# Fitting a minibinder to a YgjP-like metallopeptidase domain

An exposed β-strand edge and a patch of helices ask different things of a binding partner. The strand offers backbone groups that need hydrogen bonds in the proper register, while the helices here mix nonpolar side chains with charged ones. A 64-residue minibinder had to meet both demands on a YgjP-like metallopeptidase domain-containing protein from unclassified Betaproteobacteria.

Target sequence: MRPGRRSVHLHDARLVLCVPEPARHATVRALLVAWLKARTLQMLAPRAAHFAARIGARMPRVAVSNARRQWGVCTADGRIRLSWRLAHLAPELSDYVVAHETAHLVELNHSKRFWRLVESLYPDWRAARQRIRRAGATLPILQEDLP

Starting binder: SSDILDEEVPDGFSRLIFEAEIRRDSNGDLVLRVKPMQNADEVAKSPDIVSLIAAALAKSQRSR

Predicted complex (target, then binder):
């Protein structure tokens, strides 16, 4: 145990925060965002690696971003950047975003080949796409990030 | 897996506790409701903080 440090612990559907008094909103918010960023990377980077392996793509370099206008992006150099705001989505929807960005390791354009890759990774992608459009009312949707 | 609730709170710190409660919304979909349990009422007035807490609580199901 490290006394005098801020902490966030998640166990058995209980979230426990330890923060300096007084528990200011800004302090609590910053702590939660930092925790969610680390958790998003921890949970989704292995998914990207899994999807890449399934389509014979190179190992992606996964990072987390503060993006408000896109759920994820893949660049030609094999970087995948995922918004920590994916933490607000149902887990199967964040999984779809990762599959979508991972398919860009092979096909950067939203071609027929790209969509075949997405379907091989995530068969129900059309339903996930519709659900994300409904969930994305607070985030702009870019064609390159979502179908 | 240690029980964080058995640990003493450091001087000058406060422990805030939130629980997940699963409920159905008006559409019949299962949703997670944030339930403030300890020292959490003032923070729970902030909808954006509650949204972050809900996102964090949902992660307990994806731990592997």
């Amino acid at each position: 145990m490290r006394p005098g440090r801020r902490s966030v612990h998640l166990h058995d559907a209980r979230l426990v925060l330890c923060v300096p008094e007084p528990a200011r909103h800004a302090t609590v918010r910053a702590l939660l965002v930092a925790w969610l960023k680390a958790r998003t990377l921890q949970m989704l980077a292995p998914r990207a690696a899994h999807f890449a392996a399934r389509i014979g793509a190179r190992m992606p370099r996964v990072a987390v971003s503060n993006a408000r206008r896109q759920w994820g992006v893949c660049t030609a150099d094999g970087r995948i950047r995922l918004s920590w705001r994916l933490a607000h989505l149902a887990p199967e929807l964040s999984d779809y975003v990762v599959a979508h960005e991972t398919a860009h390791l092979v096909e950067l354009n939203h071609s027929k080949r790209f969509w075949r890759l997405v379907e091989s990774l995530y068969p129900d992608w059309r339903a996930a796409r519709q659900r994300i459009r409904r969930a994305g009312a607070t985030l702009p949707i870019l064609q390159e990030d979502l179908p | 897996s240690s029980d964080i609730l058995d640990e003493e709170v450091p001087d000058g710190f406060s422990r805030l506790i939130f629980e997940a409660e699963i409920r159905r919304d008006s559409n019949g979909d299962l949703v997670l409701r944030v339930k403030p349990m300890q020292n959490a009422d003032e923070v729970a007035k902030s909808p954006d903080i509650v949204s972050l807490i809900a996102a964090a609580l949902a992660k307990s199901q994806r731990s592997r």

In the starting model, the binder's first strand paired with the target strand running from R14 to V19, and its second helix lay against target L32, W35, L36 and their neighbors. Every structure and outcome described here came from computer prediction, and none from experiment. All mutations were in the binder, and each mutant was made from the running best and compared with it.

## S46D+I49L

Binder S46, in a loop, only grazed target H25, while I49 in the second helix rested on target H25 and V28. Computed binding went up, and the mutant became the running best, carrying both mutations forward.

D46 packed against target H25 and hydrogen-bonded to it, and L49 extended its contacts to target R29. A carboxylate is a good partner for histidine, and leucine's more distant branch point suits a helix. Either could have outweighed the loss of the salt bridge between binder D48 and target R29.

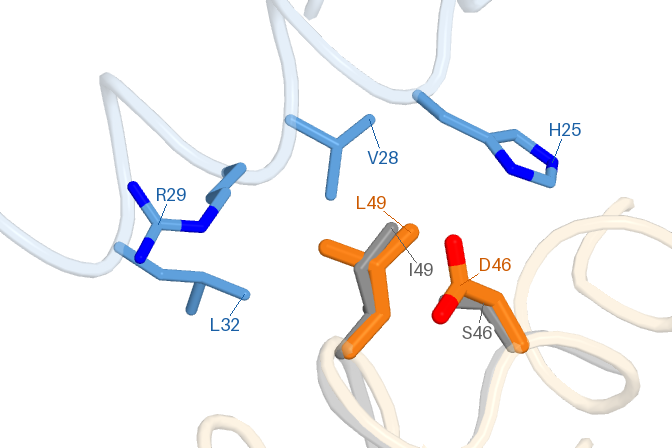
I49L and S46D beside target H25, V28, R29 and L32, with old side chains gray, new ones orange and target residues blue. These views use one predicted model apiece and draw its polar contacts as dashes; a bond that most other predictions lack is treated as absent in the text.

## R15E+S60T

On the binder's first strand, R15 lay against target V16, and in its second helix S60 touched target L10. Predicted affinity was essentially unchanged.

E15 kept the contact with target V16 despite the reversed charge, and T60 reached target A13 as well as L10. Position 15 apparently contributed through its carbon chain more than its charge.

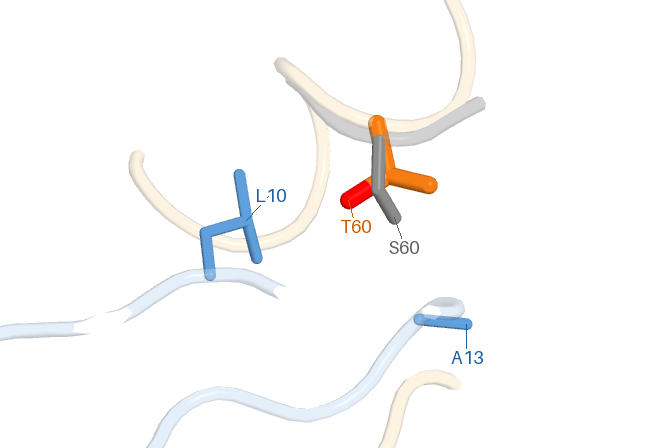
S60T near target L10 and A13.

## F13M+S14T

Binder F13 spread across target G4, R5, R6, C18, V19 and P20. Beside it on the strand, S14 paired its backbone with target V19 and touched target E21. Computed binding held level.

M13 gave up target R5 and R6 but retained the rest, and T14 behaved like serine. A flexible nonpolar side chain seemed sufficient to cover target C18 through P20.

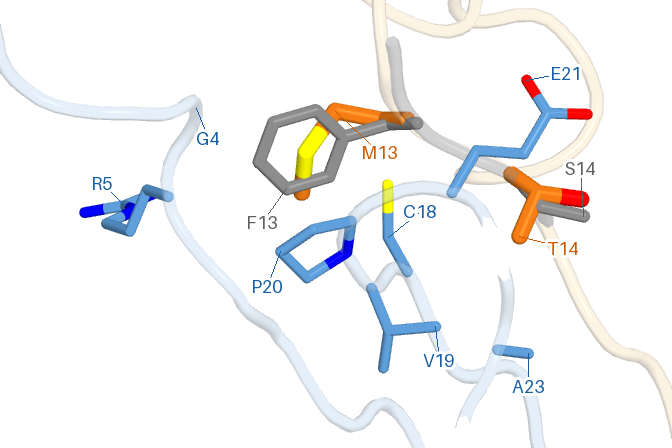
F13M and S14T with target G4, R5, C18, V19, P20, E21 and A23.

## V43W+D46Y

V43, in the binder's first helix, contacted target V28, and D46 held its hydrogen bond to target H25. A large predicted loss followed.

W43 spread over target A23, R24, H25 and V28, but Y46 merely rested on H25. Binder E42 also lost its backbone hydrogen bond to that histidine, although binder D48 acquired a hydrogen bond to it. Two bulky rings probably crowded this corner, so that more contact made for a poorer fit.

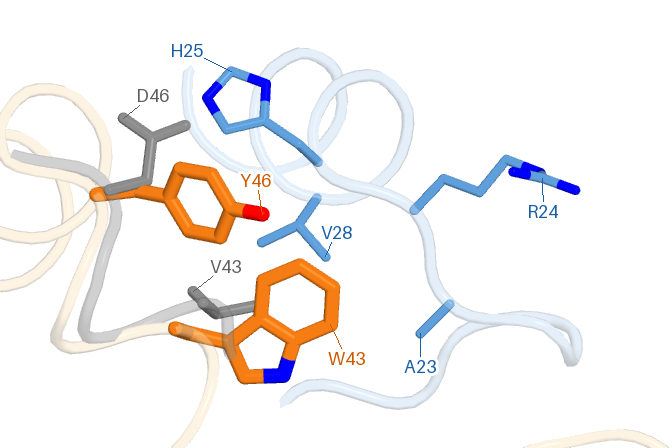
V43W and D46Y against target A23, R24, H25 and V28.

## F18H+A56V

Binder F18 paired its backbone with target L15 and laid its ring on target L17. A56, in the second helix, sat against target L15 and W35. Computed binding fell sharply.

The model could not place this mutant reliably, so there were no new contacts to interpret. Histidine brought polarity to a nonpolar spot and valine added bulk where the helix approached the target closely, and either might have been responsible.

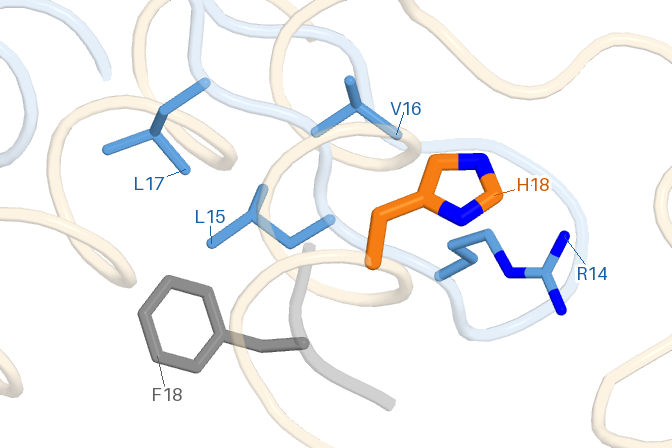
F18H laid onto the earlier design's pose, with target R14, L15, V16 and L17.

## P10T+G12Y

Both positions lay in the loop before the binder's first strand. P10 touched target G4, and G12 made a backbone hydrogen bond with target E21. The pair was expected to reduce affinity severely.

No dependable binding arrangement emerged. Proline restricts a backbone and glycine permits unusual angles, so replacing both may have destroyed the turn that led into the strand.

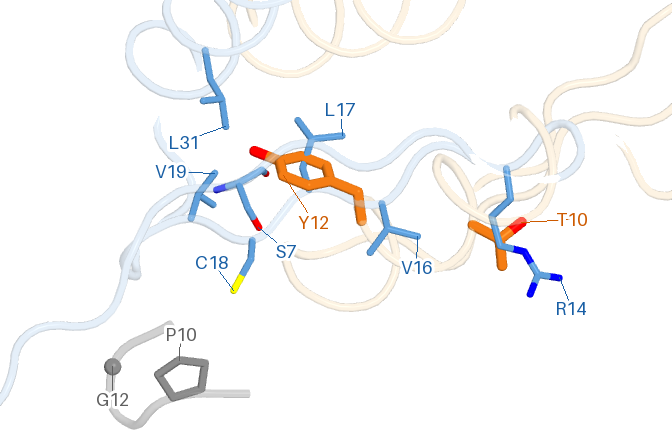
G12Y and P10T laid onto the earlier design's pose, with target S7, R14, V16, L17, C18, V19 and L31.

## G12A+L57K

Here the backbone contact with target E21 again belonged to the residue being replaced, binder G12, while L57 in the second helix leaned on target R14 and L15. The result was a steep predicted loss.

The complex was again too uncertain to read. Even a methyl group may have strained the turn at position 12, but lysine also put a positive charge beside a target arginine and leucine. The two explanations could not be separated.

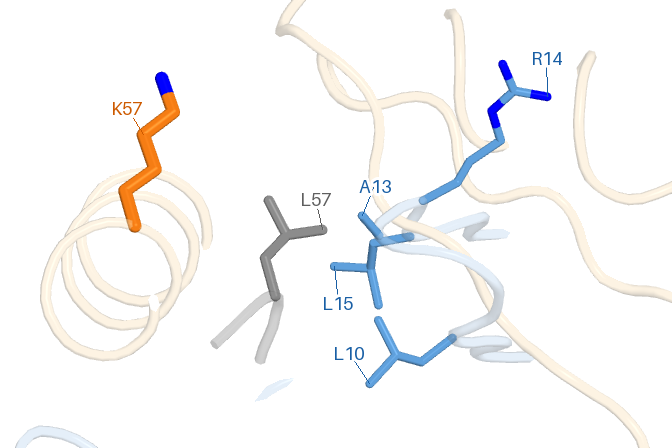
L57K laid onto the earlier design's pose, near target L10, A13, R14 and L15.

## L16N+I17T

In the middle of the binder's first strand, L16 paired with the backbone of target L17 and touched target A23, while I17 covered target R14 and V16. Computed binding went down a long way.

N16 preserved the pairing and added a hydrogen bond to the backbone of target L17, but left A23. T17 lost target V16. Backbone pairing evidently was not enough, probably because nonpolar side chains were needed to bury surface and shield those bonds from water.

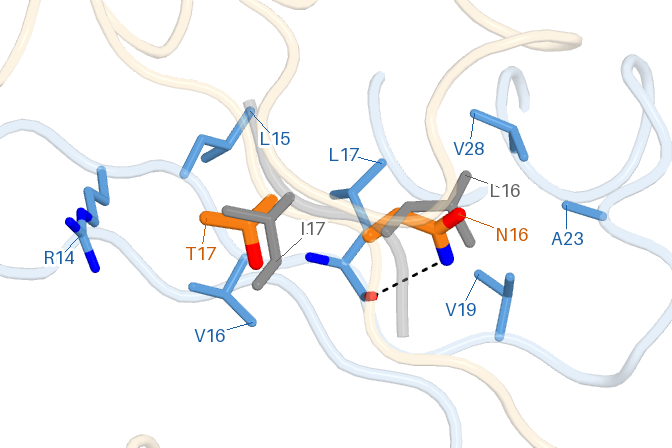
L16N and I17T along target R14, L15, V16, L17, V19, A23 and V28.

## S14W+S60M

Binder S14 paired with target V19 and touched E21, and binder S60 met target L10. The larger side chains were expected to reduce affinity.

W14 added a hydrogen bond to target E21, and M60 reached target D12 and A13. Elsewhere, binder I53 lost target L32 and binder K59 lost its hydrogen bond to the backbone of target A87. The added bulk may have nudged the second helix out of place.

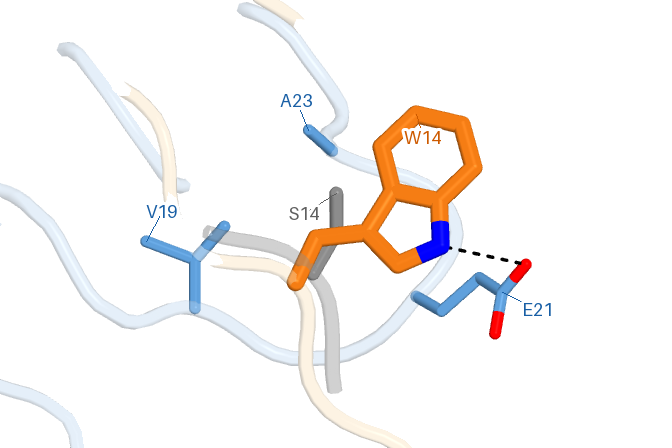
S14W beside target V19, E21 and A23.

## L57F+K59T

In the binder's second helix, L57 contacted target R14 and L15. K59 stretched along target W35, R39, M43 and A87 and hydrogen-bonded to the backbone of A87. This mutant brought a predicted gain and became the running best, retaining both mutations.

The F57 ring covered target L10 and A13 in addition to R14 and L15. T59 hydrogen-bonded to target R39 through both backbone and side chain, and removing lysine plausibly relieved repulsion from that arginine. Farther off, binder R24 formed a salt bridge with target E92, though it also came near the like charge of target R131, and the backbone of binder G28 bonded to R131. Neither mutation was tested alone, so the credit stayed shared.

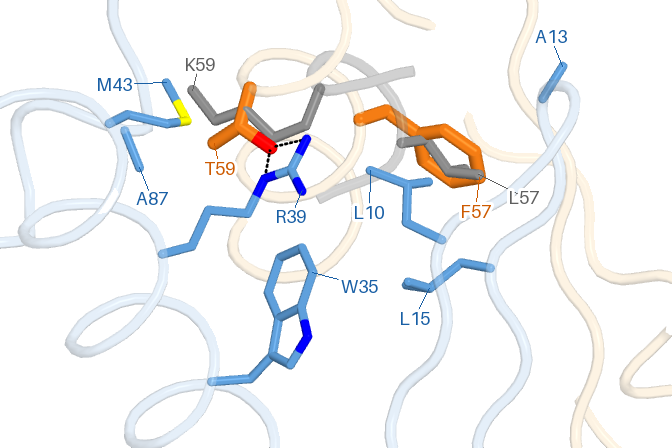
K59T and L57F with target L10, A13, L15, W35, R39, M43 and A87.

## V43I+I53L

Binder V43 touched target V28, and I53 in the second helix touched target L15 and L32. Computed binding stayed about the same.

I43 added target H25, whereas L53 kept L32 and let go of L15. Both sites seemed to accept modest changes of aliphatic shape, although small opposing effects could have canceled.

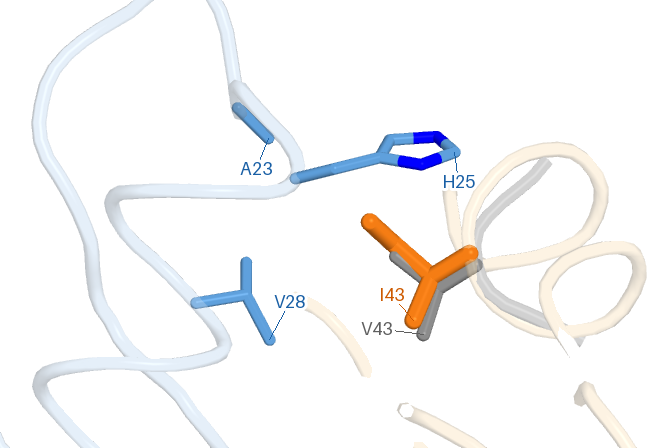
V43I near target A23, H25 and V28.

## F18H+D29N

Binder F18 lay on target L17 and paired with L15, and D29, on the binder's second strand, formed a salt bridge with target R131. Predicted affinity dropped heavily.

H18 maintained the backbone pairing but no longer packed on target L17. N29 had no stable target contact, and binder G28 lost its bond to target R131. With F18H now shared by two large predicted losses, polarity at position 18 was the likelier cause.

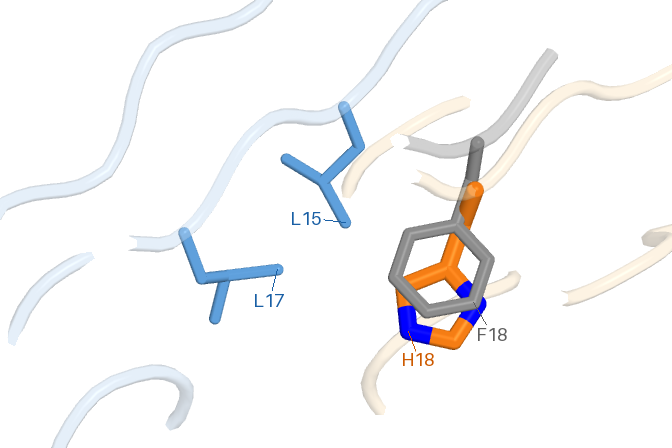
F18H beside target L15 and L17.

## I4H+T59Y

Near the binder's N-terminus, I4 packed against target H9 and V16. Binder T59 hydrogen-bonded to target R39 and touched M43 and A87. Computed binding went down.

H4 lost target V16. Y59 reached target L36 and T40 and hydrogen-bonded to T40, but surrendered the bonds to R39. The ring may have been a poor exchange for a small hydroxyl side chain, though the lost packing at position 4 could also have mattered.

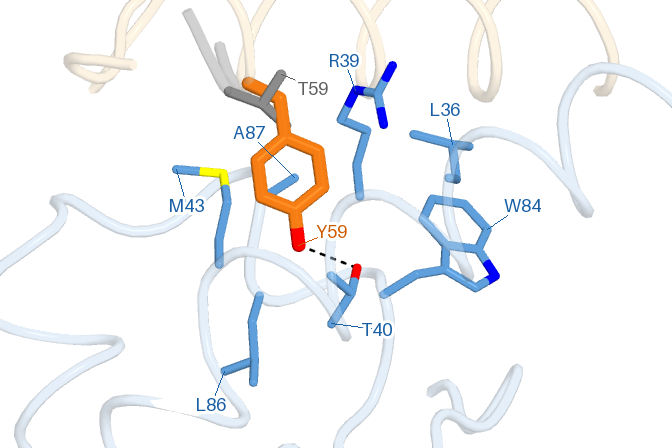
T59Y among target L36, R39, T40, M43, W84, L86 and A87.

## S14Q+D29N

Binder S14 lay against target V19 and E21, and binder D29 was paired by charge with target R131. Neither a gain nor a loss was predicted.

Q14 added a hydrogen bond to the backbone of target A23, and N29 this time hydrogen-bonded to target R131. Unless Q14 was compensating, the salt bridge was dispensable, which strengthened the case against F18H in the earlier pairing.

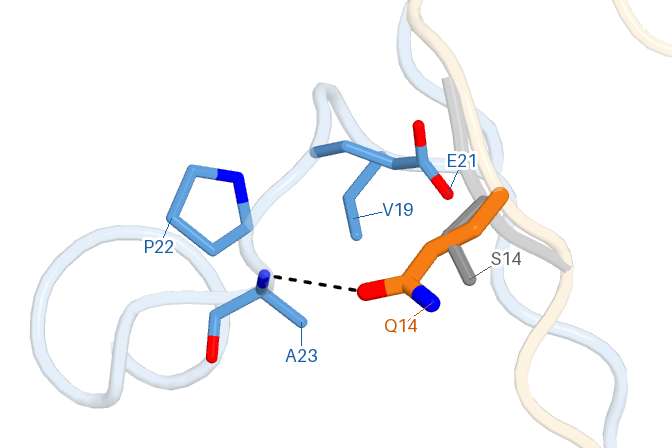
S14Q with target V19, E21, P22 and A23.

## R15F+F18L

On the binder's first strand, R15 touched target V16, and F18 touched target L17 while pairing with L15. Computed binding showed little change.

F15 extended to target C18. L18 kept the backbone pairing but, like histidine, lost target L17, so that contact alone could not explain the histidine results. Position 18 more likely needed nonpolar character than a ring, with the caveat that F15 may have offset a cost.

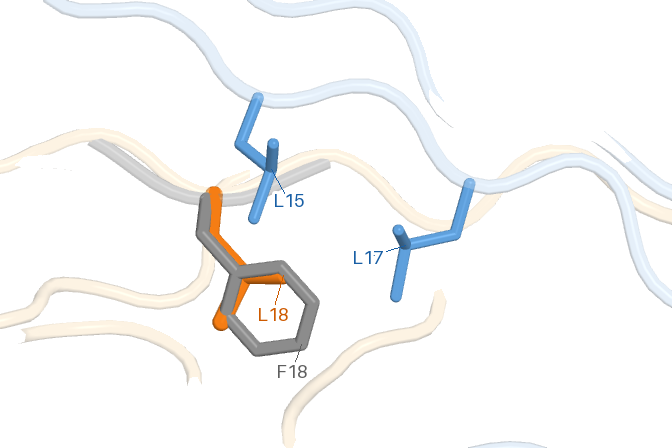
F18L beside target L15 and L17.

## F13Y+R24L

Binder F13 covered target R5, R6 and C18 through P20. Binder R24 formed a salt bridge with target E92 while lying near target R131. The outcome was a predicted loss.

Y13 preserved the packing and hydrogen-bonded to the backbone of target G4. L24 made no lasting target contact, and nearby binder G28 and D29 lost target R131 while binder L30 lost target A90. Removing the arginine seemed to release this whole patch.

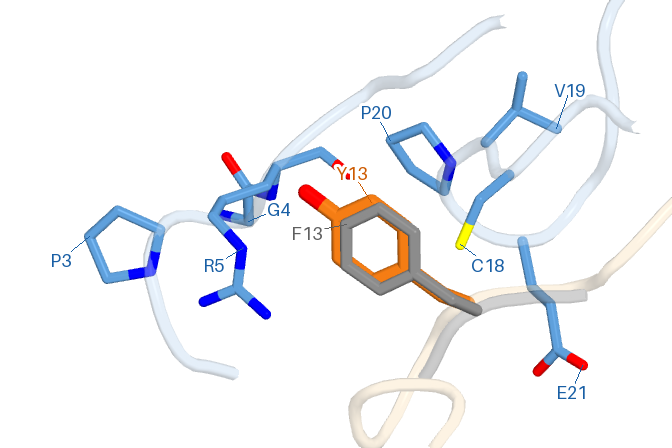
F13Y with target P3, G4, R5, C18, V19, P20 and E21.

## L5F+F13Y

L5, in the binder's N-terminal loop, touched target R14, and binder F13 occupied its patch from target R5 and R6 to P20. Predicted affinity remained where it was.

F5 added target H11 and V16, but binder I4 lost V16, suggesting a simple trade. Y13 matched the contacts of phenylalanine. Its tolerance here pointed to R24L as the cause of the preceding predicted loss.

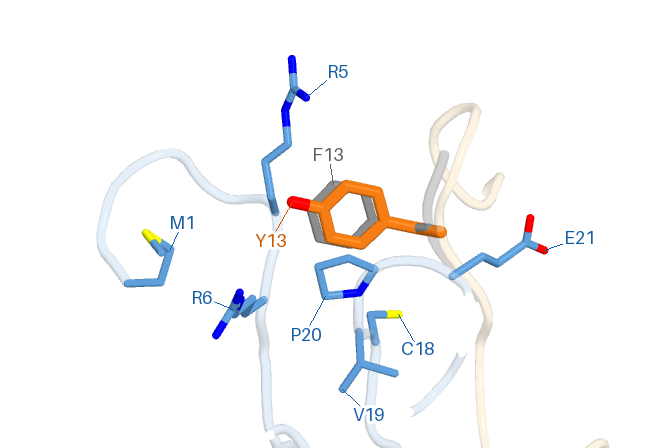
F13Y with target M1, R5, R6, C18, V19, P20 and E21.

## T59S+R62W

Binder T59 hydrogen-bonded to target R39 and touched M43 and A87. R62, in the binder's tail, contacted target M43 and P91 and formed a salt bridge with target D95, close to the like-charged target R47. Computed binding was much as before.

S59 kept the hydrogen bonds to target R39. W62 traded the charge interactions for broad packing, including target M43, L44, A87 and P91, and a hydrogen bond to target S94. Binder S51, L52 and I53 each shed a contact, which may have canceled any benefit.

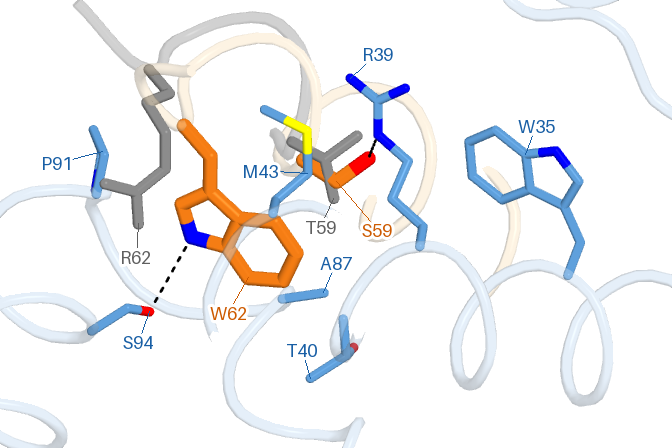
R62W and T59S with target W35, R39, T40, M43, A87, P91 and S94.

## F13M+S14T on the later background

Binder F13 still covered target R5, R6 and C18 through P20, and binder S14 still met target V19 and E21. Once more, predicted affinity was unaffected.

M13 retained only target C18, V19 and P20, and T14 preserved the serine's contacts. The repeat supported the inference that packing on target R5 and R6 contributed little.

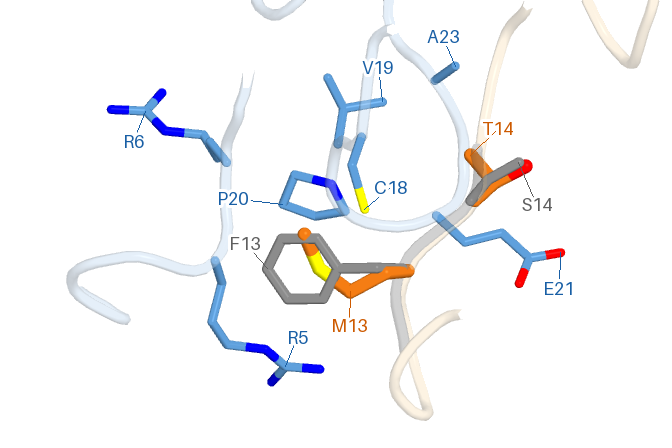
F13M and S14T with target R5, R6, C18, V19, P20, E21 and A23.

## S46D+I49L+L57F+K59T

The best design overall combined these mutations. Its computed binding was far above that of the starting binder, and its interface was modelled with confidence.

Final binder: SSDILDEEVPDGFSRLIFEAEIRRDSNGDLVLRVKPMQNADEVAKDPDLVSLIAAAFATSQRSR

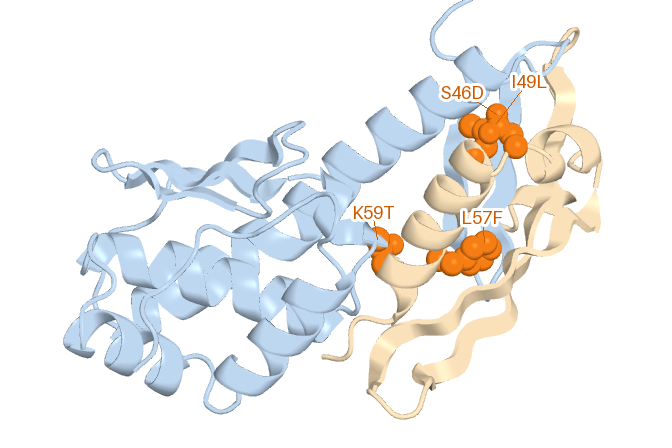
The whole final complex, with the target pale blue, the binder pale orange and the side chains that differ from the start as orange spheres.

## What the predictions favored

Along the target's strand edge, the predictions favored backbone pairing from binder positions 14, 16 and 18, supported by nonpolar side chains at 16, 17 and 18. Polar replacements there accompanied large predicted losses. Position 13 accepted phenylalanine, tyrosine or methionine, position 15 was permissive, and position 14 accepted small or moderate polar residues. The loop containing P10 and G12 was best left intact.

Against the target's helices, the favored binder had aspartate at 46 for target H25, a modest aliphatic residue at 43, and leucine at 49. Binder L52, never varied, remained packed among target L32, V33, L36 and W84, with A55 and A56 close by. The predictions also favored phenylalanine at 57 over target L10 and L15, a small hydroxyl side chain at 59 for target R39, and arginine at 24 for target E92.

Mutants with large rings at 43 and 46 or at 59, valine at 56, lysine at 57, or added bulk at 14 and 60 together all had lower predicted affinity. Because mutations came in pairs, these warnings applied most firmly to the combinations tested. Extra contacts alone did not reliably raise computed binding, and the predictions favored side chains that matched the local chemistry without displacing their neighbors.